# Substitutions in a nanobody designed against a Lon domain protein

The target was a peptidase S16, lon domain protein from Alphaproteobacteria. The site spanned strands, helices and loops, mixing hydrophobic and charged residues.

Target sequence: MLPYFQDMSHPIDPPEDLPLFPLQGVILLPGEILPLNVFEPRYLNMLDDVRRGSGHLGIIQSRSGTDLQQPVLAGTGSVGRLKQWQETGDGRYLISLVGISRFRLVREVERQTPYRVATVDYSLYRDDRLPRAAIEGDHDRLLQLLQAWFKAEDLTADWDSVRATPLATLVDQLSMSAPFPSDDRQALLEARGPAQRLTLILALLAERIAGEAGGAMH

Starting nanobody: QVKLEESGGGSVQAGGSLRLSCAASGHDFLAYAMGWFRQVPGKEREGVARINIFLRITWYADSVRDRFTISQDNAKNTVYLQMNSLKLEDTAIYYCTLGDQSGTYVIEKDLVWGQGTQVTVSS

Modelled complex:
Amino acid sequence: MLPYFQDMSHPIDPPEDLPLFPLQGVILLPGEILPLNVFEPRYLNMLDDVRRGSGHLGIIQSRSGTDLQQPVLAGTGSVGRLKQWQETGDGRYLISLVGISRFRLVREVERQTPYRVATVDYSLYRDDRLPRAAIEGDHDRLLQLLQAWFKAEDLTADWDSVRATPLATLVDQLSMSAPFPSDDRQALLEARGPAQRLTLILALLAERIAGEAGGAMH
Amino acid sequence: QVKLEESGGGSVQAGGSLRLSCAASGHDFLAYAMGWFRQVPGKEREGVARINIFLRITWYADSVRDRFTISQDNAKNTVYLQMNSLKLEDTAIYYCTLGDQSGTYVIEKDLVWGQGTQVTVSS
């Protein structure tokens, strides 16, 4: 039985009231997959409710320096659909979410749940559910800057595979998985689309490389 | 449940090579980062190598850089550690790991761990 998998020829619309998973430093872009290790009891409870309900939850950044039990939330997040879940045997779950759409946080709503729930607005992001459009841009400069930055961070990559990845896909995957600071990731999420995200990534990488010479980056 | 099974450990003389394998089973985990840690008895575990599956972003500890290579076979849900030019100090129990390892630092308690495989390098 495939209790999570749905008929993809008729995708289910995400709900307007979402259970929220606040995560500093984490974003989810439409069409991408976000793996998470879930261990806090309130979020285990949330996963049980999501599995029995809509199959959707909101990923949204929390602000730095706020109360960790009731963090202040960013104004923009993403709804993810639960794709897979697996208990690890030590009281934790590994899950994967597929990104459906970004949303604007409208207001939190009261529920008798240990996790937060909010009304969200998808109307600014209707295009997020369409296939990702191809973009044009300076692919070679992006790879140059990535290689310089990764060398400074003691990272590397399969550069043939990176070069072969369509630019719009590469931009979104970098936004989620490369080690950008939380505020930079939020700006990447809020960029209008992959073309504007590419422009921002190029600026951020150039700044990181210059700040690396100075020893700090924000 | 997710399960990690290591293989390929054993004894080798210094300067030799070994290839470790770790198969992940349970569900499709292609979206997760995988990696290797090692532990010499009586010492703390240390990270060896990790790979971010999305973009194959890799990290290596300084002590193994240029000698060890991490790679992945997505069709088999398997990660490999090719260990060349082995030294006596590479003797350890090697553990496969799965979870969030894509950043500069890794929180060990948040990973899924295999049972480990012994690598012994002799002169």
């Amino acid at each position: 039985m495939l209790p999570y998998f749905q008929d993809m020829s008729h995708p289910i619309d995400p709900p307007e009231d979402l259970p929220l998973f606040p995560l500093q430093g984490v974003i989810l872009l439409p069409g991408e997959i976000l793996p998470l290790n879930v261990f806090e009891p309130r979020y285990l409870n949330m996963l049980d409710d999501v599995r029995r309900g809509s199959g959707h939850l909101g990923i949204i950044q929390s602000r730095s320096g706020t109360d960790l039990q009731q963090p202040v939330l960013a104004g923009t997040g993403s709804v993810g659909r639960l794709k897979q879940w697996q208990e690890t045997g030590d009281g934790r779950y590994l899950i994967s979410l597929v990104g459906i759409s970004r949303f604007r946080l409208v207001r939190e709503v009261e529920r008798q749940t240990p996790y937060r729930v909010a009304t969200v607005d998808y109307s600014l992001y209707r295009d997020d559910r369409l296939p990702r459009a191809a973009i044009e841009g300076d692919h070679d400069r992006l790879l140059q800057l990535l290689q310089a930055w990764f060398k400074a961070e003691d990272l590397t990559a399969d550069w043939d595979s990176v070069r072969a990845t369509p630019l719009a896909t590469l931009v979104d995957q970098l936004s989620m998985s490369a080690p950008f600071p939380s505020d930079d990731r939020q700006a990447l999420l809020e960029a209008r689309g992959p073309a504007q995200r590419l422009t921002l990534i190029l600026a951020l990488l150039a700044e990181r490389i210059a700040g690396e010479a100075g020893g700090a980056m924000h | 449940q997710v399960k990690l099974e290591e293989s390929g450990g054993g004894s080798v003389q210094a300067g030799g090579s070994l290839r470790l394998s770790c198969a992940a089973s349970g569900h499709d985990f292609l979206a997760y980062a995988m990696g290797w840690f090692r532990q010499v008895p009586g010492k703390e575990r240390e990270g060896v190598a990790r790979i971010n599956i999305f973009l194959r972003i890799t990290w290596y500890a300084d002590s193994v850089r240029d000698r060890f290579t991490i790679s992945q076979d997505n069709a088999k849900n398997t990660v490999y550690l090719q260990m060349n030019s082995l030294k006596l100090e590479d003797t350890a129990i090697y553990y496969c790991t799965l979870g969030d390892q894509s950043g500069t630092y890794v929180i060990e308690k948040d990973l899924v761990w295999g049972q480990g495989t012994q690598v012994t390098v002799s002169s």

All structures and binding effects described here were inferred by computation, not observed. Numbering is sequential along each chain, with no antibody scheme. Each design was compared with the parent sequence, the best up to that point.

## L to W at position 55

The binder's CDR2 residue L55, here changed to W, had packed against target L170, Q173 and L174. The design was inferior by the score. No reliable pose emerged, possibly because the indole was too bulky for this helical surface.

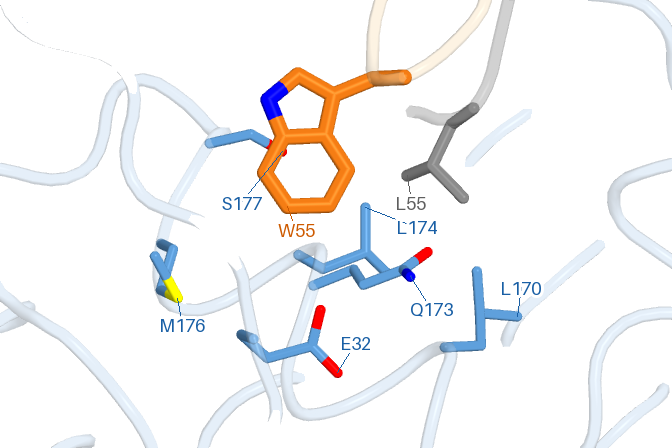
L to W at position 55 near target L170, Q173 and L174, with the old side chain gray, the new one orange and target residues blue. These views use one predicted model apiece and draw its polar contacts as dashes; the description keeps to bonds found in a majority of the models.

## R to K at position 56

In CDR2, R56 had lain against target D158 and formed a salt bridge with it. Substituting K proved superior by the score and gave the new parent sequence. Lysine kept the packing and positive charge but not the salt bridge, so the contacts did not explain the gain.

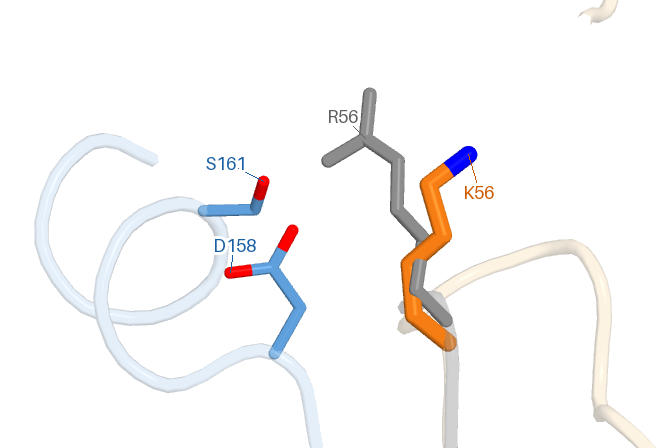
R to K at position 56, with target D158 and S161.

## K to N at position 56

Asparagine replaced K56, which had rested on target D158. By the score, this design was inferior. Its placement was uncertain; a short, neutral amide may have complemented the acidic neighbor less well.

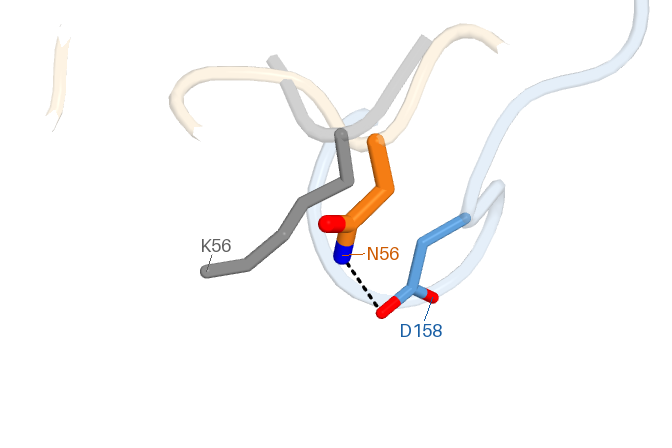
K to N at position 56, beside target D158.

## I to T at position 57

CDR2 residue I57, in contact with target F150 and L155, became T. The result was far inferior by the score, with no dependable pose. A hydroxyl was probably ill suited to these hydrophobic partners.

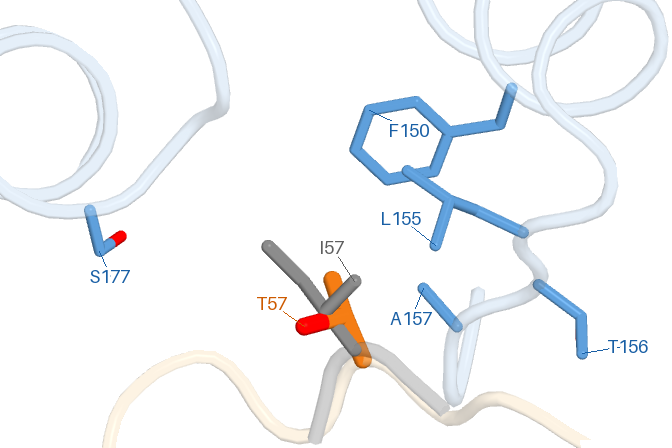
I to T at position 57, overlaid on the parent pose near target F150 and L155.

## L to R at position 55

Arginine took the place of L55 against target L170, Q173 and L174. The score marked this design as far inferior, and it could not be docked with confidence. Burying a charge against leucines was probably costly; both larger replacements had fared worse than L.

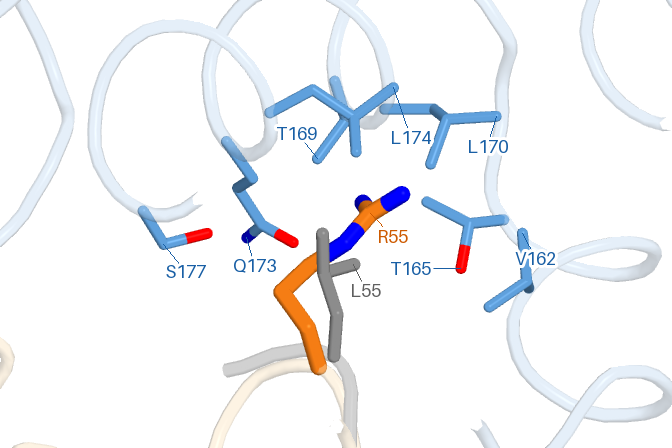
L to R at position 55, overlaid on the parent pose near target L170, Q173 and L174.

## N to W at position 52

N52 in CDR2 had only grazed target S177. With W there, the design was far inferior by the score. No trustworthy pose resulted, suggesting that the light contact had not meant room for a large ring.

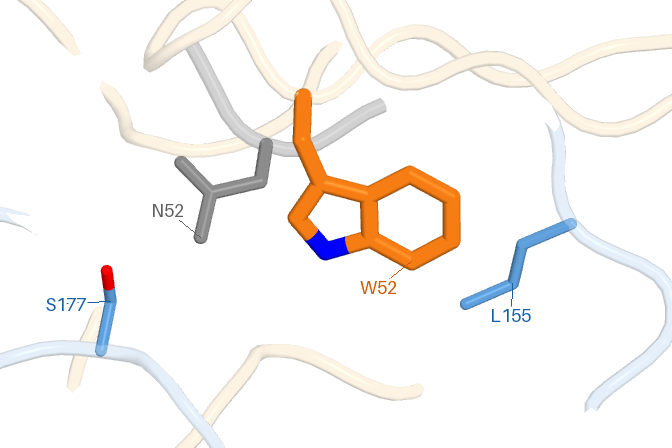
N to W at position 52, with target L155 and S177.

## T to N at position 58

The backbone of CDR2 residue T58 had hydrogen-bonded to that of target T156. Substitution with N was far inferior by the score and left the pose unresolved. Threonine's β-branching may have supported the extended conformation needed for this pairing.

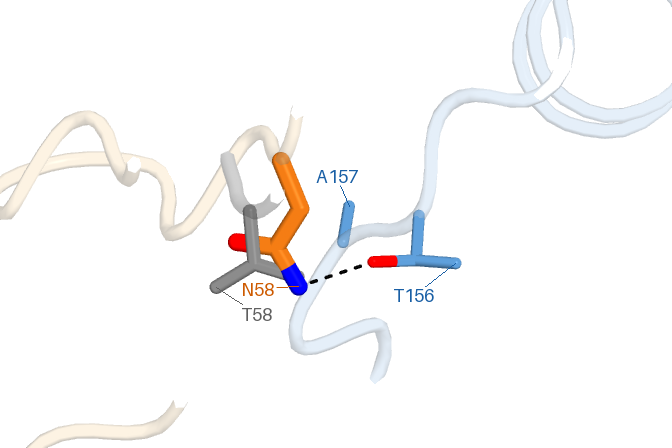
T to N at position 58, with target T156 and A157.

## L to R at position 98

L98 in CDR3, by then only brushing target L94, was changed to R. This too came out far inferior by the score. No convincing complex was predicted; the long, charged side chain may have disturbed the loop's base or the hydrophobic contact.

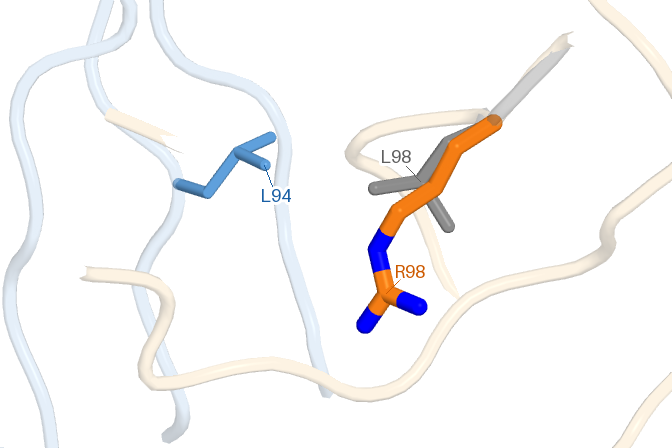
L to R at position 98, overlaid on the parent pose near target L94.

## K to E at position 56

This substitution reversed the charge of K56, which had packed on target D158. The design was far inferior by the score and lacked a reliable pose. Repulsion from D158 would fit the whole series: positive residues led, neutral N trailed, and E fared worst.

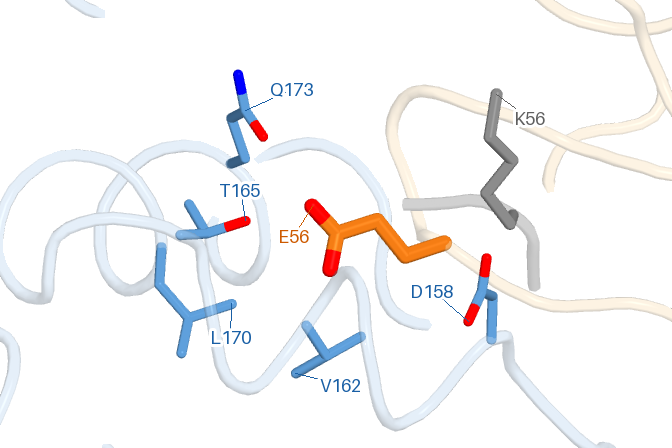
K to E at position 56, overlaid on the parent pose near target D158.

## L to Q at position 111

CDR3 residue L111, whose backbone had hydrogen-bonded to target R92, became Q. By the score, the design was inferior. Q111 made no persistent contact and the pose moved, separating binder A31, Y32 and K109 from target P35, L94 and R92, respectively. Leucine may have helped hold the loop in shape.

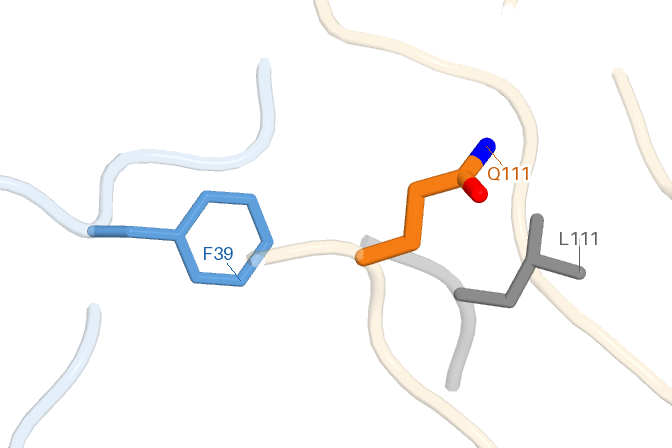
L to Q at position 111, with target F39.

## G to F at position 103

G103 in CDR3 had scarcely reached target S177. The design carrying F was superior by the score and became the parent sequence. The ring packed against target W149, F150, L155, L174, S177 and A178, apparently filling a hydrophobic pocket that glycine had left vacant.

Elsewhere, binder H27 gained packing on target Q84 and a hydrogen bond to S96, and binder D28 formed a salt bridge with K83. Binder Q1, A31 and L55 lost their respective contacts with T88, P35 and L174.

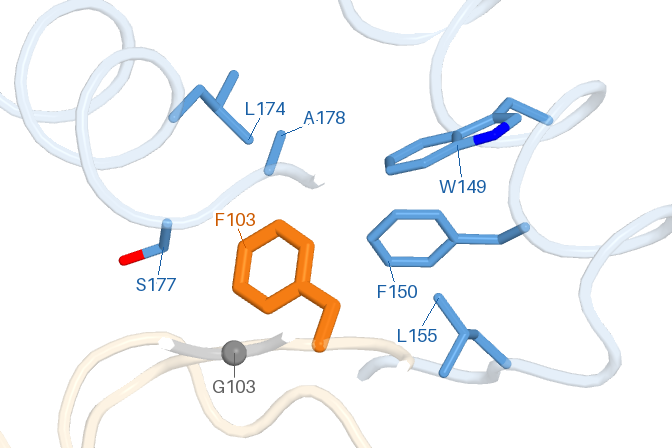
G to F at position 103, among target W149, F150, L155, L174, S177 and A178.

## Y to V at position 32

Y32 in CDR1 had packed on target P35 and L94 and hydrogen-bonded to S96. Replacing it with V was far inferior by the score. Valine retained only P35, probably being too short to span the strands. The pose shifted: binder I57 gained target L155, but the new H27 and D28 interactions disappeared.

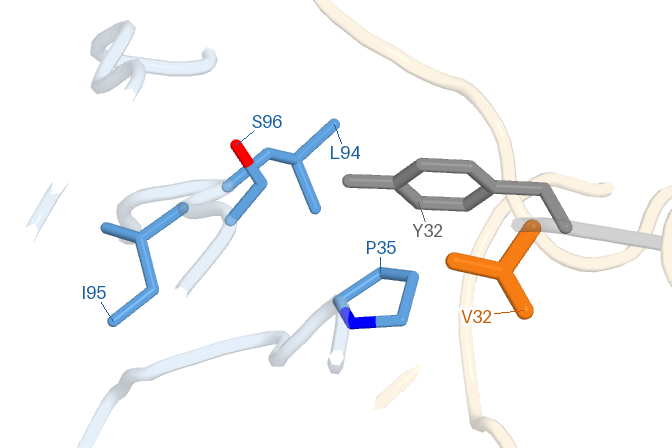
Y to V at position 32, with target P35, L94 and S96.

## Y to I at position 32

Isoleucine was next substituted for Y32, the partner of target P35, L94 and S96. The score again showed a far inferior design. Only the P35 contact survived, and the shifted binder lost H27's contacts with target Q84, L94 and S96. Hydrophobicity apparently could not replace tyrosine's reach and hydroxyl.

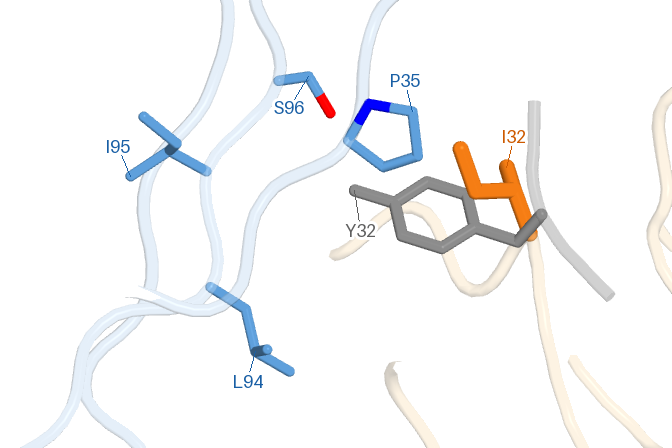
Y to I at position 32, with target P35, L94 and S96.

## Y to F at position 105

CDR3 residue Y105 had rested against target P179. Changing it to F gave a design inferior by the score. F105 held no stable contact. Although binder L55 gained target V162, H27 and Y32 lost their hydrogen bonds to target S96, and F103 lost W149. The hydroxyl may have helped position the loop, though the contacts did not show how.

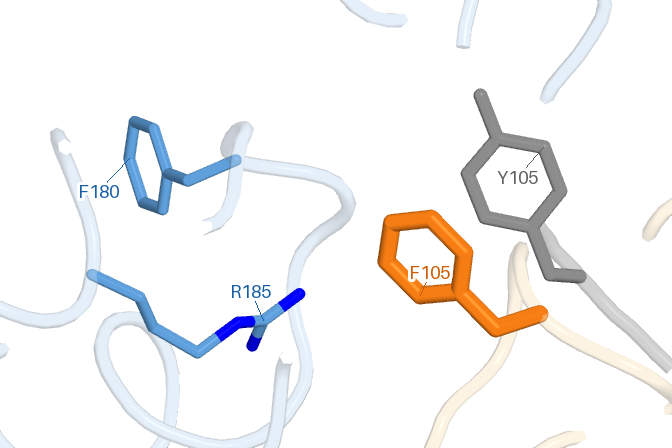
Y to F at position 105, with the parent overlaid on the new pose near target F180 and R185.

## I to V at position 57

I57, now packing only on target F150, was shortened to V. This design was far superior by the score and was retained. V57 contacted both F150 and L155. Binder Q101 gained a hydrogen bond to the target I33 backbone and packing on S177, while F103 lost W149 but formed a backbone hydrogen bond with S177.

The smaller side chain may have allowed closer seating alongside F103. Valine also stayed nonpolar, unlike the similarly sized threonine, although that was tested in an earlier parent sequence.

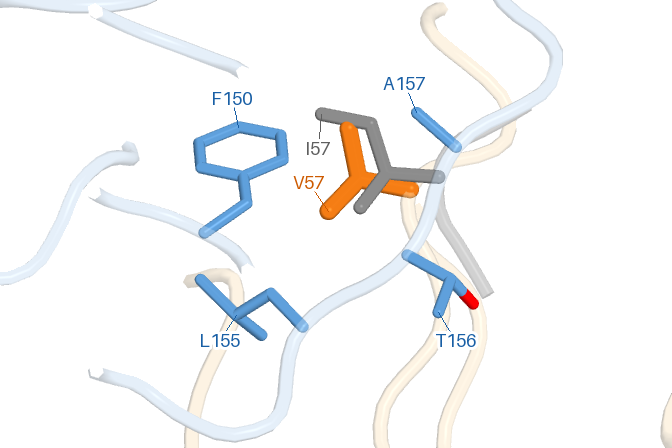
I to V at position 57, with target F150 and L155.

## The resulting design

The best design combined R to K at position 56, G to F at position 103 and I to V at position 57. It was far superior to the start by the score, with a confidently predicted interface.

Final sequence: QVKLEESGGGSVQAGGSLRLSCAASGHDFLAYAMGWFRQVPGKEREGVARINIFLKVTWYADSVRDRFTISQDNAKNTVYLQMNSLKLEDTAIYYCTLGDQSFTYVIEKDLVWGQGTQVTVSS

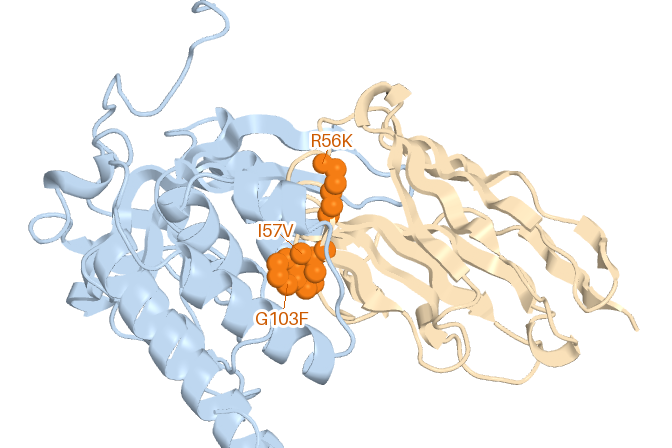
The final complex, with the target pale blue, the binder pale orange and the substituted side chains as orange spheres.

## What the predictions favored

The predictions favored nonpolar packing on the target surface around F150, L155 and L174, supplied by an aromatic ring at binder position 103 and a compact valine at 57. Nearby, they favored leucine at 55 against target L170, a positive residue at 56 beside D158, preferably lysine, and threonine at 58 pairing with T156. On the strands, tyrosine at binder position 32 provided both packing on target P35 and L94 and hydrogen bonding to I95 and S96.

Substitutions to avoid, by these predictions, were W at 52 or 55, R at 55 or 98, N or E at 56, T at 57, N at 58, and V or I at 32. Binder Y105 and L111 were also better left in place, despite their limited direct contact with the target.